# Editing a minibinder against a BFN domain-containing protein

The binder covers a stretch of the target where strands, loops and short helical segments meet, mixing hydrophobic side chains with polar ones. The target is a BFN domain-containing protein from Candidatus Marsarchaeota, possibly just one domain of it.

Target sequence: MGVLGVYKVNSGNSSDDVVFLVDESNQFVLPIFIGPNEAMSIQLALEGIKTERPITHDLIVNLLDELHVELEKVTIDGIIKNTYIATLYLRDLKADRLIKVDARPSDSIAIALRTGTQIYANSSLKEQMIPKSSLKLPEKDQGEKDDDDIINSPYGV

The starting binder has three helices and a C-terminal tail: QSRRRREARRLYRRFSREIRRAEGNPAAKRRVREEIIQELEQAPEELQLILLRLFMQLYQPGPPGQ

A model of the two together, with the target as the first chain:
């Protein structure tokens, strides 16, 4: 799974922040509701923007580096108790030991983007995916480059 | 504007009922999924959010708290 982008999706007087993960074929997307702070963090990572002070996800990455721990992969596992769960697969490089940490999908995506780590989705999530072509975004230009995402203007690019 | 709001309410009432009736029935959930996707493909941009919320309601918890 790649990260297609973060979107603020409006309907009447309401809006939600949604991250779309895209499959390797670039044909299907998995939409995940996220909070506005997590949406901002993911967008900063997508743009490669460094803030004046590290935000929480930058701090986590710095801690992993200092402890000689590598993020090997992230998995989006499904729903447990009405909550989407993700797993961080960490390698302690000194001990050569695998460590699994439960996380919110938003946090795991934010960290994976900062570390260049692959994101996987459990095959049970196939029914929760939508054909990418069924989405009517203001610009259908699906450039994963910096500036193309008009419907999510507060998060830019 | 009022036409779009009436259309959004119609979609919300229809699919909210269908989602509730599909609870615990995987085949019914797949049928509702297909119907929502078909509506998503046909709907104007203004209806995208309500259709996405209905789709996610079928499988996912709401945005607060996750």
């Amino acid at each position: 799974m790649g990260v297609l982008g973060v979107y603020k999706v409006n309907s009447g007087n309401s809006s939600d922040d949604v991250v779309f993960l895209v499959d390797e074929s670039n044909q299907f997307v998995l939409p995940i509701f996220i909070g506005p702070n997590e949406a901002m963090s993911i967008q900063l990572a997508l743009e490669g923007i460094k803030t004046e002070r590290p935000i929480t996800h930058d701090l986590i990455v710095n801690l992993l580096d200092e402890l000689h721990v590598e993020l090997e992969k992230v998995t989006i596992d499904g729903i447990i108790k009405n909550t989407y769960i993700a797993t961080l697969y960490l390698r302690d490089l000194k001990a050569d030991r695998l460590i699994k940490v439960d996380a919110r999908p938003s946090d795991s995506i934010a960290i994976a983007l900062r570390t260049g780590t692959q994101i996987y989705a459990n095959s049970s999530l196939k029914e929760q995916m939508i054909p990418k072509s069924s989405l009517k975004l203001p610009e259908k230009d699906q450039g994963e480059k910096d500036d193309d995402d008009i419907i999510n203007s507060p998060y830019g690019v | 504007q009022s036409r779009r709001r009436r259309e959004a309410r119609r979609l919300y009432r229809r699919f909210s009922r269908e989602i509730r009736r599909a609870e615990g029935n995987p085949a019914a959930k797949r049928r509702v999924r297909e119907e929502i996707i078909q509506e998503l493909e046909q709907a104007p941009e203004e209806l995208q959010l309500i259709l996405l919320r209905l789709f996610m309601q079928l499988y996912q918890p709401g945005p607060p708290g996750q």

All structures and effects on binding here come from computation, not measurement. Each design edits the best design so far, and its edits carry forward only if the prediction improves.

## Design 1: E41R and Y59E

What do E41R in helix 2 and Y59E in helix 3 do? Predicted affinity falls, and the binder cannot be placed reliably. Before, binder E41 lay against the target's S134, and Y59 against the target's E127 and Q128. Glutamate at 59 removes a ring and may repel E127, though either edit could be responsible.

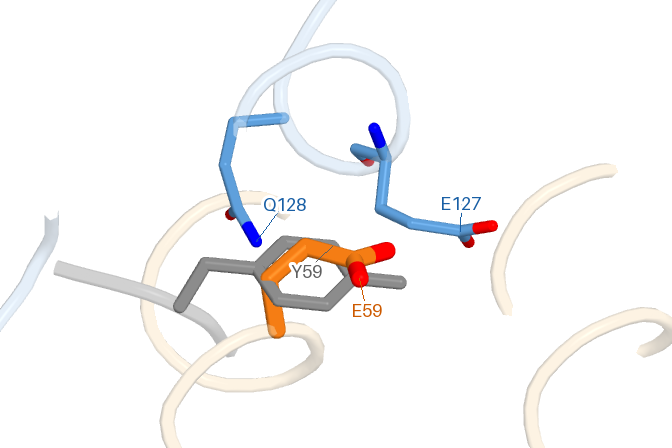
Y59E is shown with target E127 and Q128, with the old side chain in gray, the new one in orange and target residues in blue. In every panel, a dashed line is a polar contact in that particular model; the text counts only contacts that most of the models share.

## Design 2: Y12E and L40M

How do Y12E in helix 1 and L40M in helix 2 fare? The pair is predicted to stabilize the complex and is kept. Binder L40 only grazed the target, whereas flexible methionine settles against the target's I130, plausibly a better hydrophobic fit. E12 just brushes target S11, where tyrosine had no lasting contact. Neither edit's share is isolated.

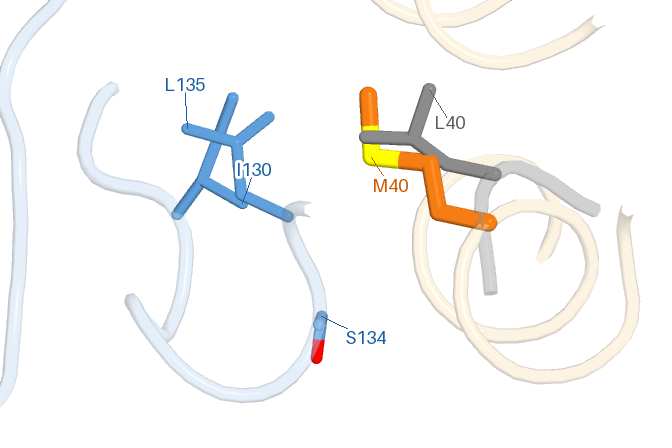
L40M is shown with target I130, S134 and L135.

## Design 3: L47I and Q60I

What follows from L47I in helix 3 and Q60I in the tail? Predicted binding is reduced. Position 47 makes no lasting contact with either side chain. Binder Q60 hydrogen-bonded to the backbone of target P31 and F33; isoleucine cannot, and instead rests on target I79, N82 and Y84. Binder L49 and M56 also lose some hydrophobic contacts, which may contribute.

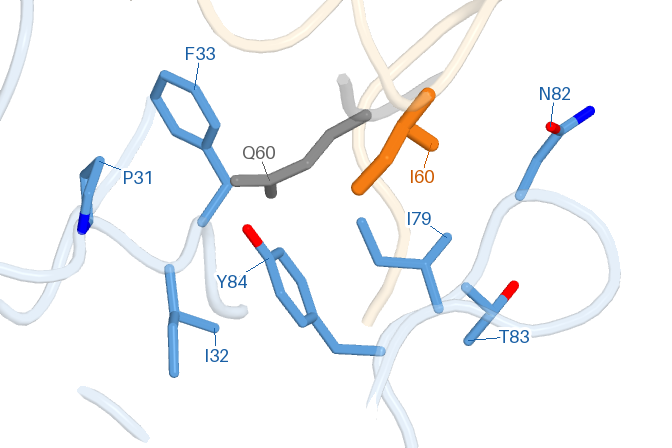
Q60I is shown with target P31, F33, I79, N82 and Y84.

## Design 4: I50A and F55L

What happens with I50A and F55L, both in helix 3? They are strongly disfavored by the calculation, which finds no trustworthy arrangement. Binder I50 only skimmed target N10, while F55 lay against target P31, Q128 and I130. Leucine may be too small to replace that ring, although shortening I50 could also matter.

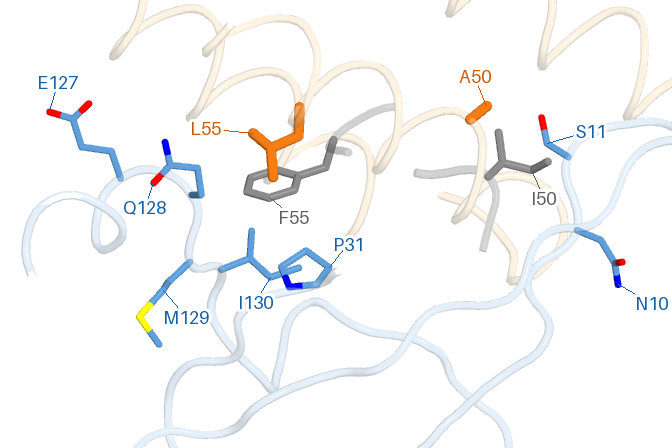
F55L and I50A are shown with target N10, P31, Q128 and I130.

## Design 5: R33K and Q48E

How does the complex respond to R33K in helix 2 and Q48E in helix 3? Predicted affinity falls. Lysine keeps the hydrogen bonds to the backbone of target E127 and M129, but loses arginine's packing against E127. Binder M40 also leaves target I130. These losses may outweigh the new contacts of binder E48, which adds target L135 and L137 to K136.

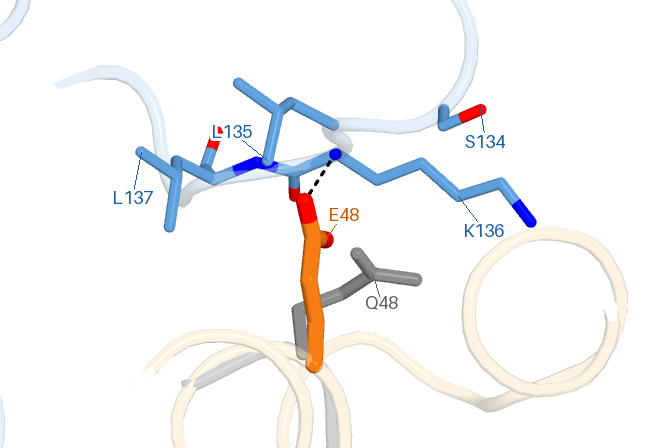
Q48E is shown with target L135, K136 and L137.

## Design 6: L52V and G65P

What comes of L52V in helix 3 and G65P in the tail? Predicted binding is improved, and both edits carry forward. Though smaller than leucine, valine holds on to target F20 and P31 and adds I130, suggesting a snugger fit. Position 65 has no lasting contact before or after, but proline might help by stiffening the tail.

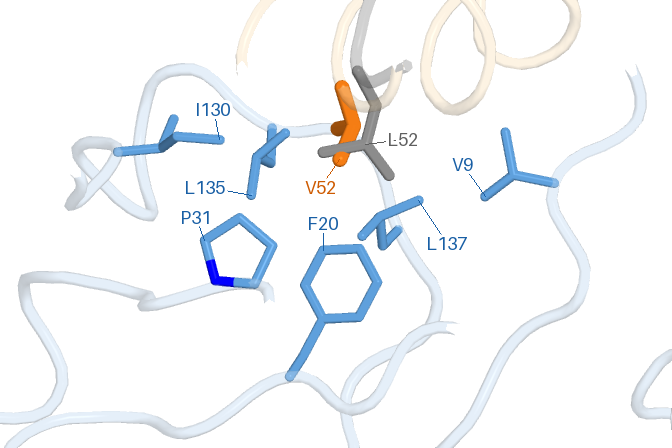
L52V is shown with target F20, P31 and I130.

## Design 7: Q60I and P63L

What do the tail edits Q60I and P63L do together? Predicted affinity rises, making this the best design so far. I60 again trades backbone hydrogen bonding for contact with target I79, N82 and Y84. Binder P63 lay against charged target D16, whereas leucine meets target F33, a natural hydrophobic partner. Binder V52 also gains F33, and M56 gains Y84.

Q60I was part of a disfavored pair in design 3, so its value may depend on the surrounding residues, or P63L may supply the gain.

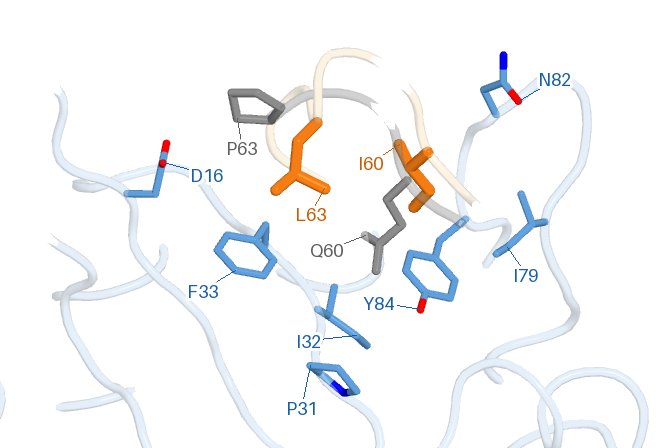
Q60I and P63L are shown with target D16, F33, I79, N82 and Y84.

## Design 8: E45L and R53Y

How do E45L and R53Y in helix 3 fare? They are predicted to destabilize the complex greatly. Tyrosine keeps binder R53's contact with target F33 but cannot form its salt bridge to target D16. Residue 45 shifts from target K136 to L137 and P138, giving up a negative charge beside that lysine. Both lost charges may count.

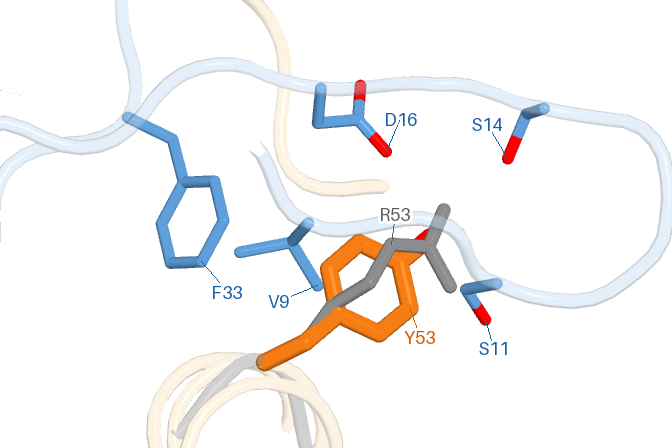
R53Y is shown with target D16 and F33.

## Design 9: R33Y and Q48W

What is the effect of R33Y in helix 2 and Q48W in helix 3? Predicted binding is sharply reduced, with no dependable placement of the binder. Binder R33 bonded to the backbone of target E127 and M129, and Q48 to that of K136. Bulky rings probably cannot reproduce the reach and geometry of these flexible polar side chains.

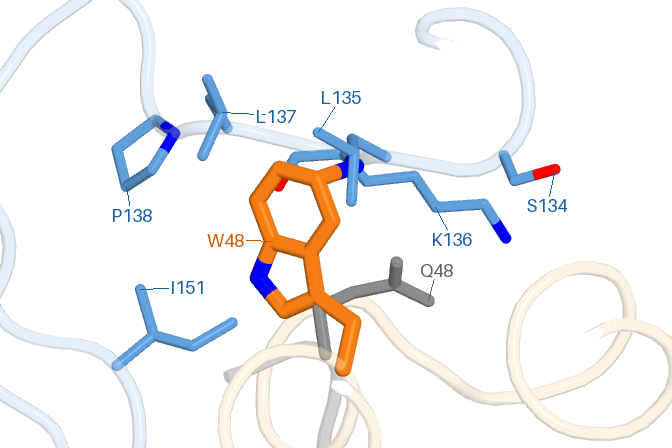
Q48W is shown with target L135, K136 and L137.

## Design 10: E23R and Y59F

What happens with E23R in a loop and Y59F in helix 3? Predicted binding is essentially unchanged, so the edits are not kept. Position 23 makes no lasting contact either way. Phenylalanine loses the hydrogen bond to target E127 but still lies against E127 and Q128, suggesting that the ring matters more than the hydroxyl.

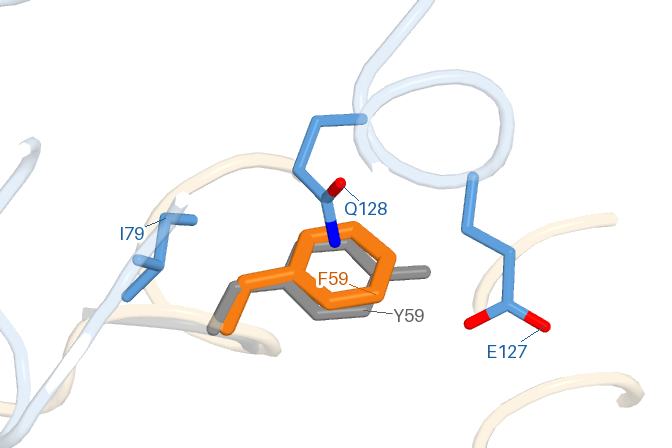
Y59F is shown with target E127 and Q128.

## Design 11: Q42N and F55L

What follows from Q42N in helix 2 and F55L in helix 3? The calculation disfavors them. Binder Q42 only brushed target K136, and asparagine loses even that. Leucine at 55 retains target I130 but no longer reaches Q128. Together with design 4, this suggests that the broader phenylalanine suits the site better.

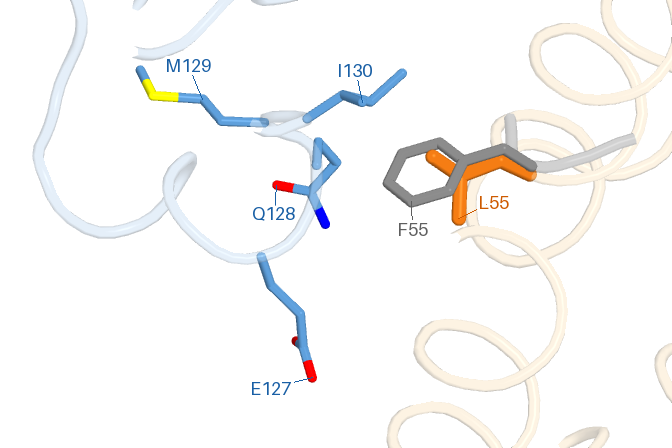
F55L is shown with target Q128 and I130.

## Design 12: E41R and L63P

How do E41R in helix 2 and L63P in the tail compare with the best design so far? Predicted affinity falls. Arginine preserves glutamate's contacts with target S134 and K136. Proline loses leucine's contact with target F33, and binder V52, P65 and Q66 each lose packing too. This points toward L63P, though the charge reversal at 41, also present in design 1, cannot be excluded.

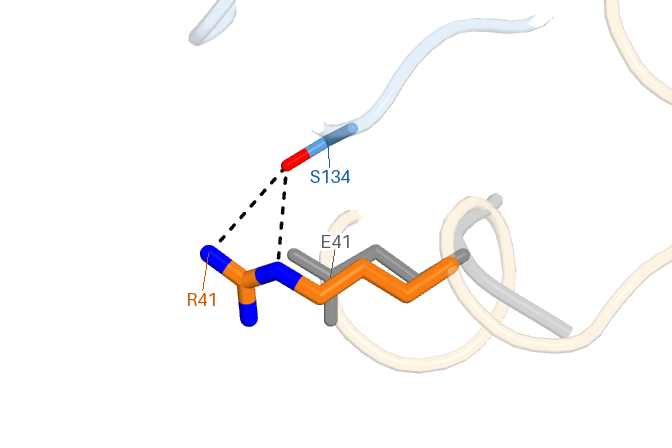
E41R is shown with target S134.

## Design 13: P65Y and Q66Y

What do P65Y and Q66Y do at the tail's tip? They are predicted to destabilize the complex. Y65 keeps proline's contacts with target I34 and G35. Binder Q66 nestled among target I32, T83, Y84 and P105 and hydrogen-bonded to F33, Y84 and S106, largely through its backbone. Tyrosine retains only T83, perhaps because its bulk dislodges the tip.

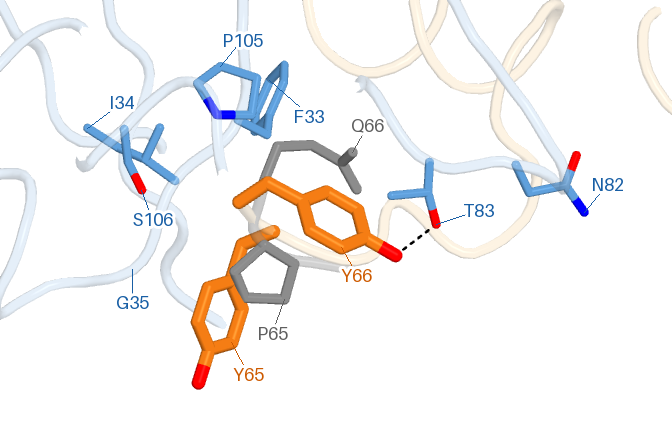
Q66Y and P65Y are shown with target F33, I34, G35, T83, P105 and S106.

## Design 14: R53W and I60H

What comes of R53W in helix 3 and I60H in the tail? Predicted affinity falls steeply. Tryptophan adds contacts with target V9 and S11, but replaces the salt bridge to D16 with a hydrogen bond. Histidine keeps target I79 and gains Q128 while leaving N82 and Y84. The new contacts apparently do not repay the lost charge pairing and packing.

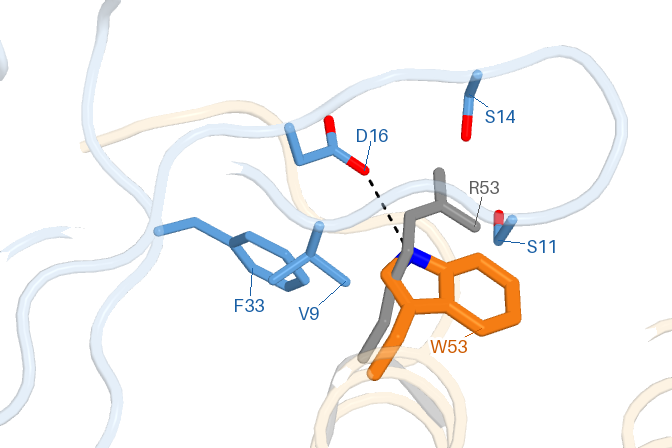
R53W is shown with target V9, S11, D16 and F33.

## Design 15: R53Y and M56E

How does the complex respond to R53Y and M56E in helix 3? Predicted binding is reduced. Tyrosine touches target S11 and F33, but the salt bridge to D16 is gone again. Binder M56 lay among target P31, F33 and Y84; glutamate loses P31 and hydrogen-bonds to Y84 instead of packing against it. A charge probably suits this hydrophobic patch poorly.

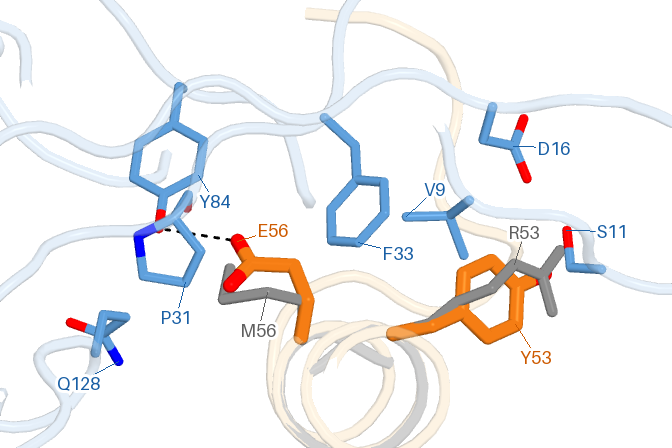
M56E and R53Y are shown with target D16, P31, F33 and Y84.

## Design 16: I37A and I60M

What happens with I37A in helix 2 and I60M in the tail? The calculation strongly disfavors the pair and leaves the binder's position uncertain. Alanine is probably too short to cover target P131 as binder I37 did. Methionine stays hydrophobic but may fit target I79, N82 and Y84 less well than branched isoleucine. The two effects cannot be separated.

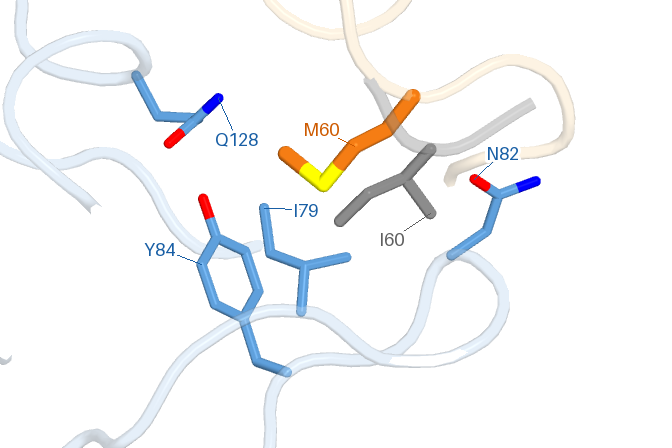
I60M is shown with target I79, N82 and Y84.

## Design 17: E12R and V52P

How do E12R in helix 1 and V52P in helix 3 fare? Predicted binding is greatly reduced. Arginine keeps the hydrogen bond that binder E12 makes to target S11. Of valine's target partners F20, P31, F33 and I130, proline retains only F20. Lacking a backbone NH, it may also distort the helix, making it the likelier cause.

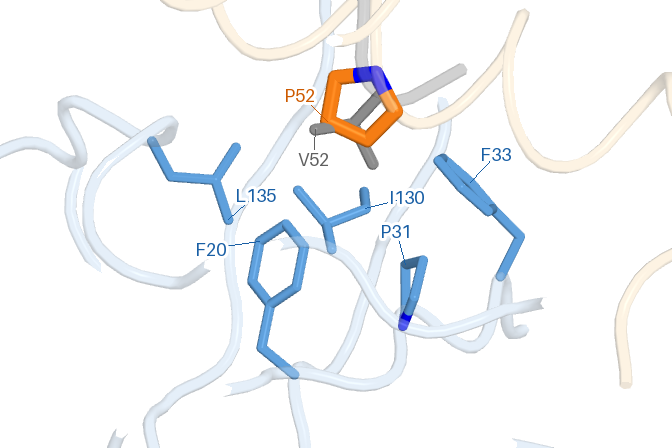
V52P is shown with target F20, P31, F33 and I130.

## Design 18: F55K and I60D

What is the effect of F55K in helix 3 and I60D in the tail? Predicted affinity drops sharply, and no reliable bound arrangement emerges. Binder F55 covered target Q128 and I130, while I60 covered target I79, N82 and Y84. Both edits put charges where nonpolar side chains sat, and shielding those charges from water is probably costly.

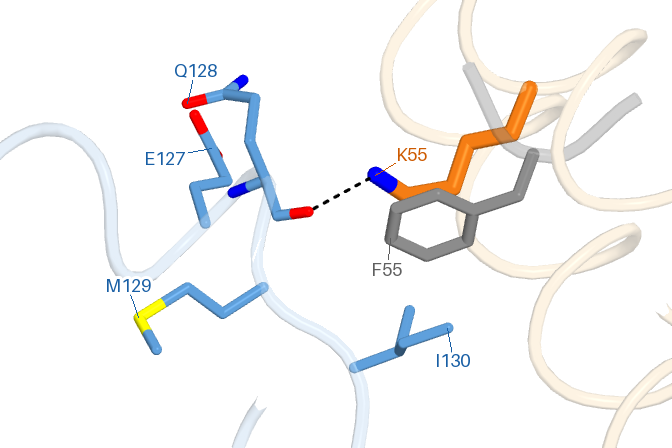
F55K is shown with target Q128 and I130.

## Design 19: F55K and Q66F

What follows from F55K in helix 3 and Q66F at the tail's tip? The pair is predicted to destabilize the complex severely, with the binder's placement in doubt. Lysine again replaces the ring that covered target Q128 and I130. Phenylalanine lacks glutamine's polar group and, like tyrosine earlier, may fit poorly near target Y84 and S106.

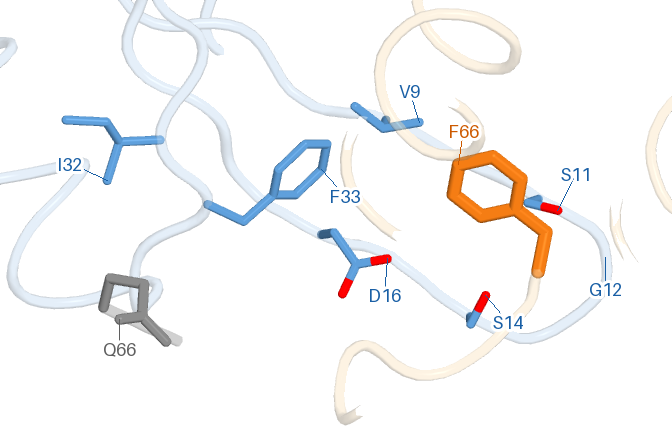
Q66F is shown on the variant overlaid on the earlier design's pose, with target D16, I32 and F33.

## What this target wants from a binder

The best overall is design 7, which carries Y12E, L40M, L52V, Q60I, P63L and G65P. It is predicted to bind far better than the start, with a confidently modelled interface.

Final sequence: QSRRRREARRLERRFSREIRRAEGNPAAKRRVREEIIQEMEQAPEELQLILVRLFMQLYIPGLPPQ

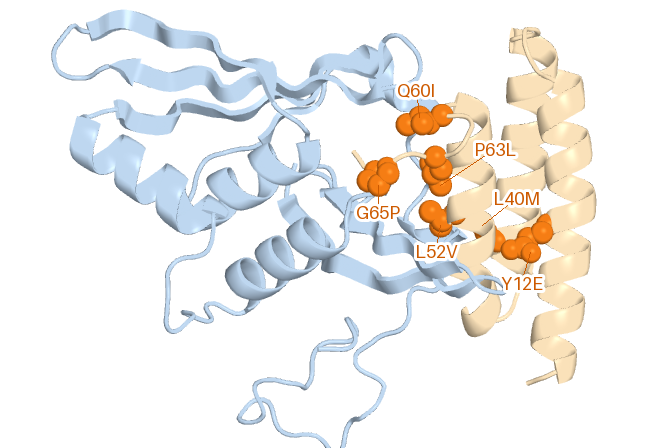
The final complex shows the target in pale blue, the binder in pale orange and side chains that differ from the start as orange spheres.

Because edits came in pairs, each position's preference is an inference. The predictions favor a hydrophobic center on helix 3: binder L49, compact V52, aromatic F55 and flexible M56, together covering the target's F20, P31, F33 and I130. Position 59 appears to need a ring, either tyrosine or phenylalanine. From helix 2, binder I37 and M40 extend this cover to target P131 and L135. In the tail, the predictions favor I60 near target Y84, L63 on target F33 and P65 beside target I34.

Around that center, they favor keeping polar anchors: binder R53 paired with target D16, R33 and Q48 bonded to the target's backbone, and Q66 tucked beside target Y84 and S106. They argue against charges at binder positions 55, 56, 59 and 60, shrinking I37 or F55, proline at 52, and aromatic rings in place of the polar anchors.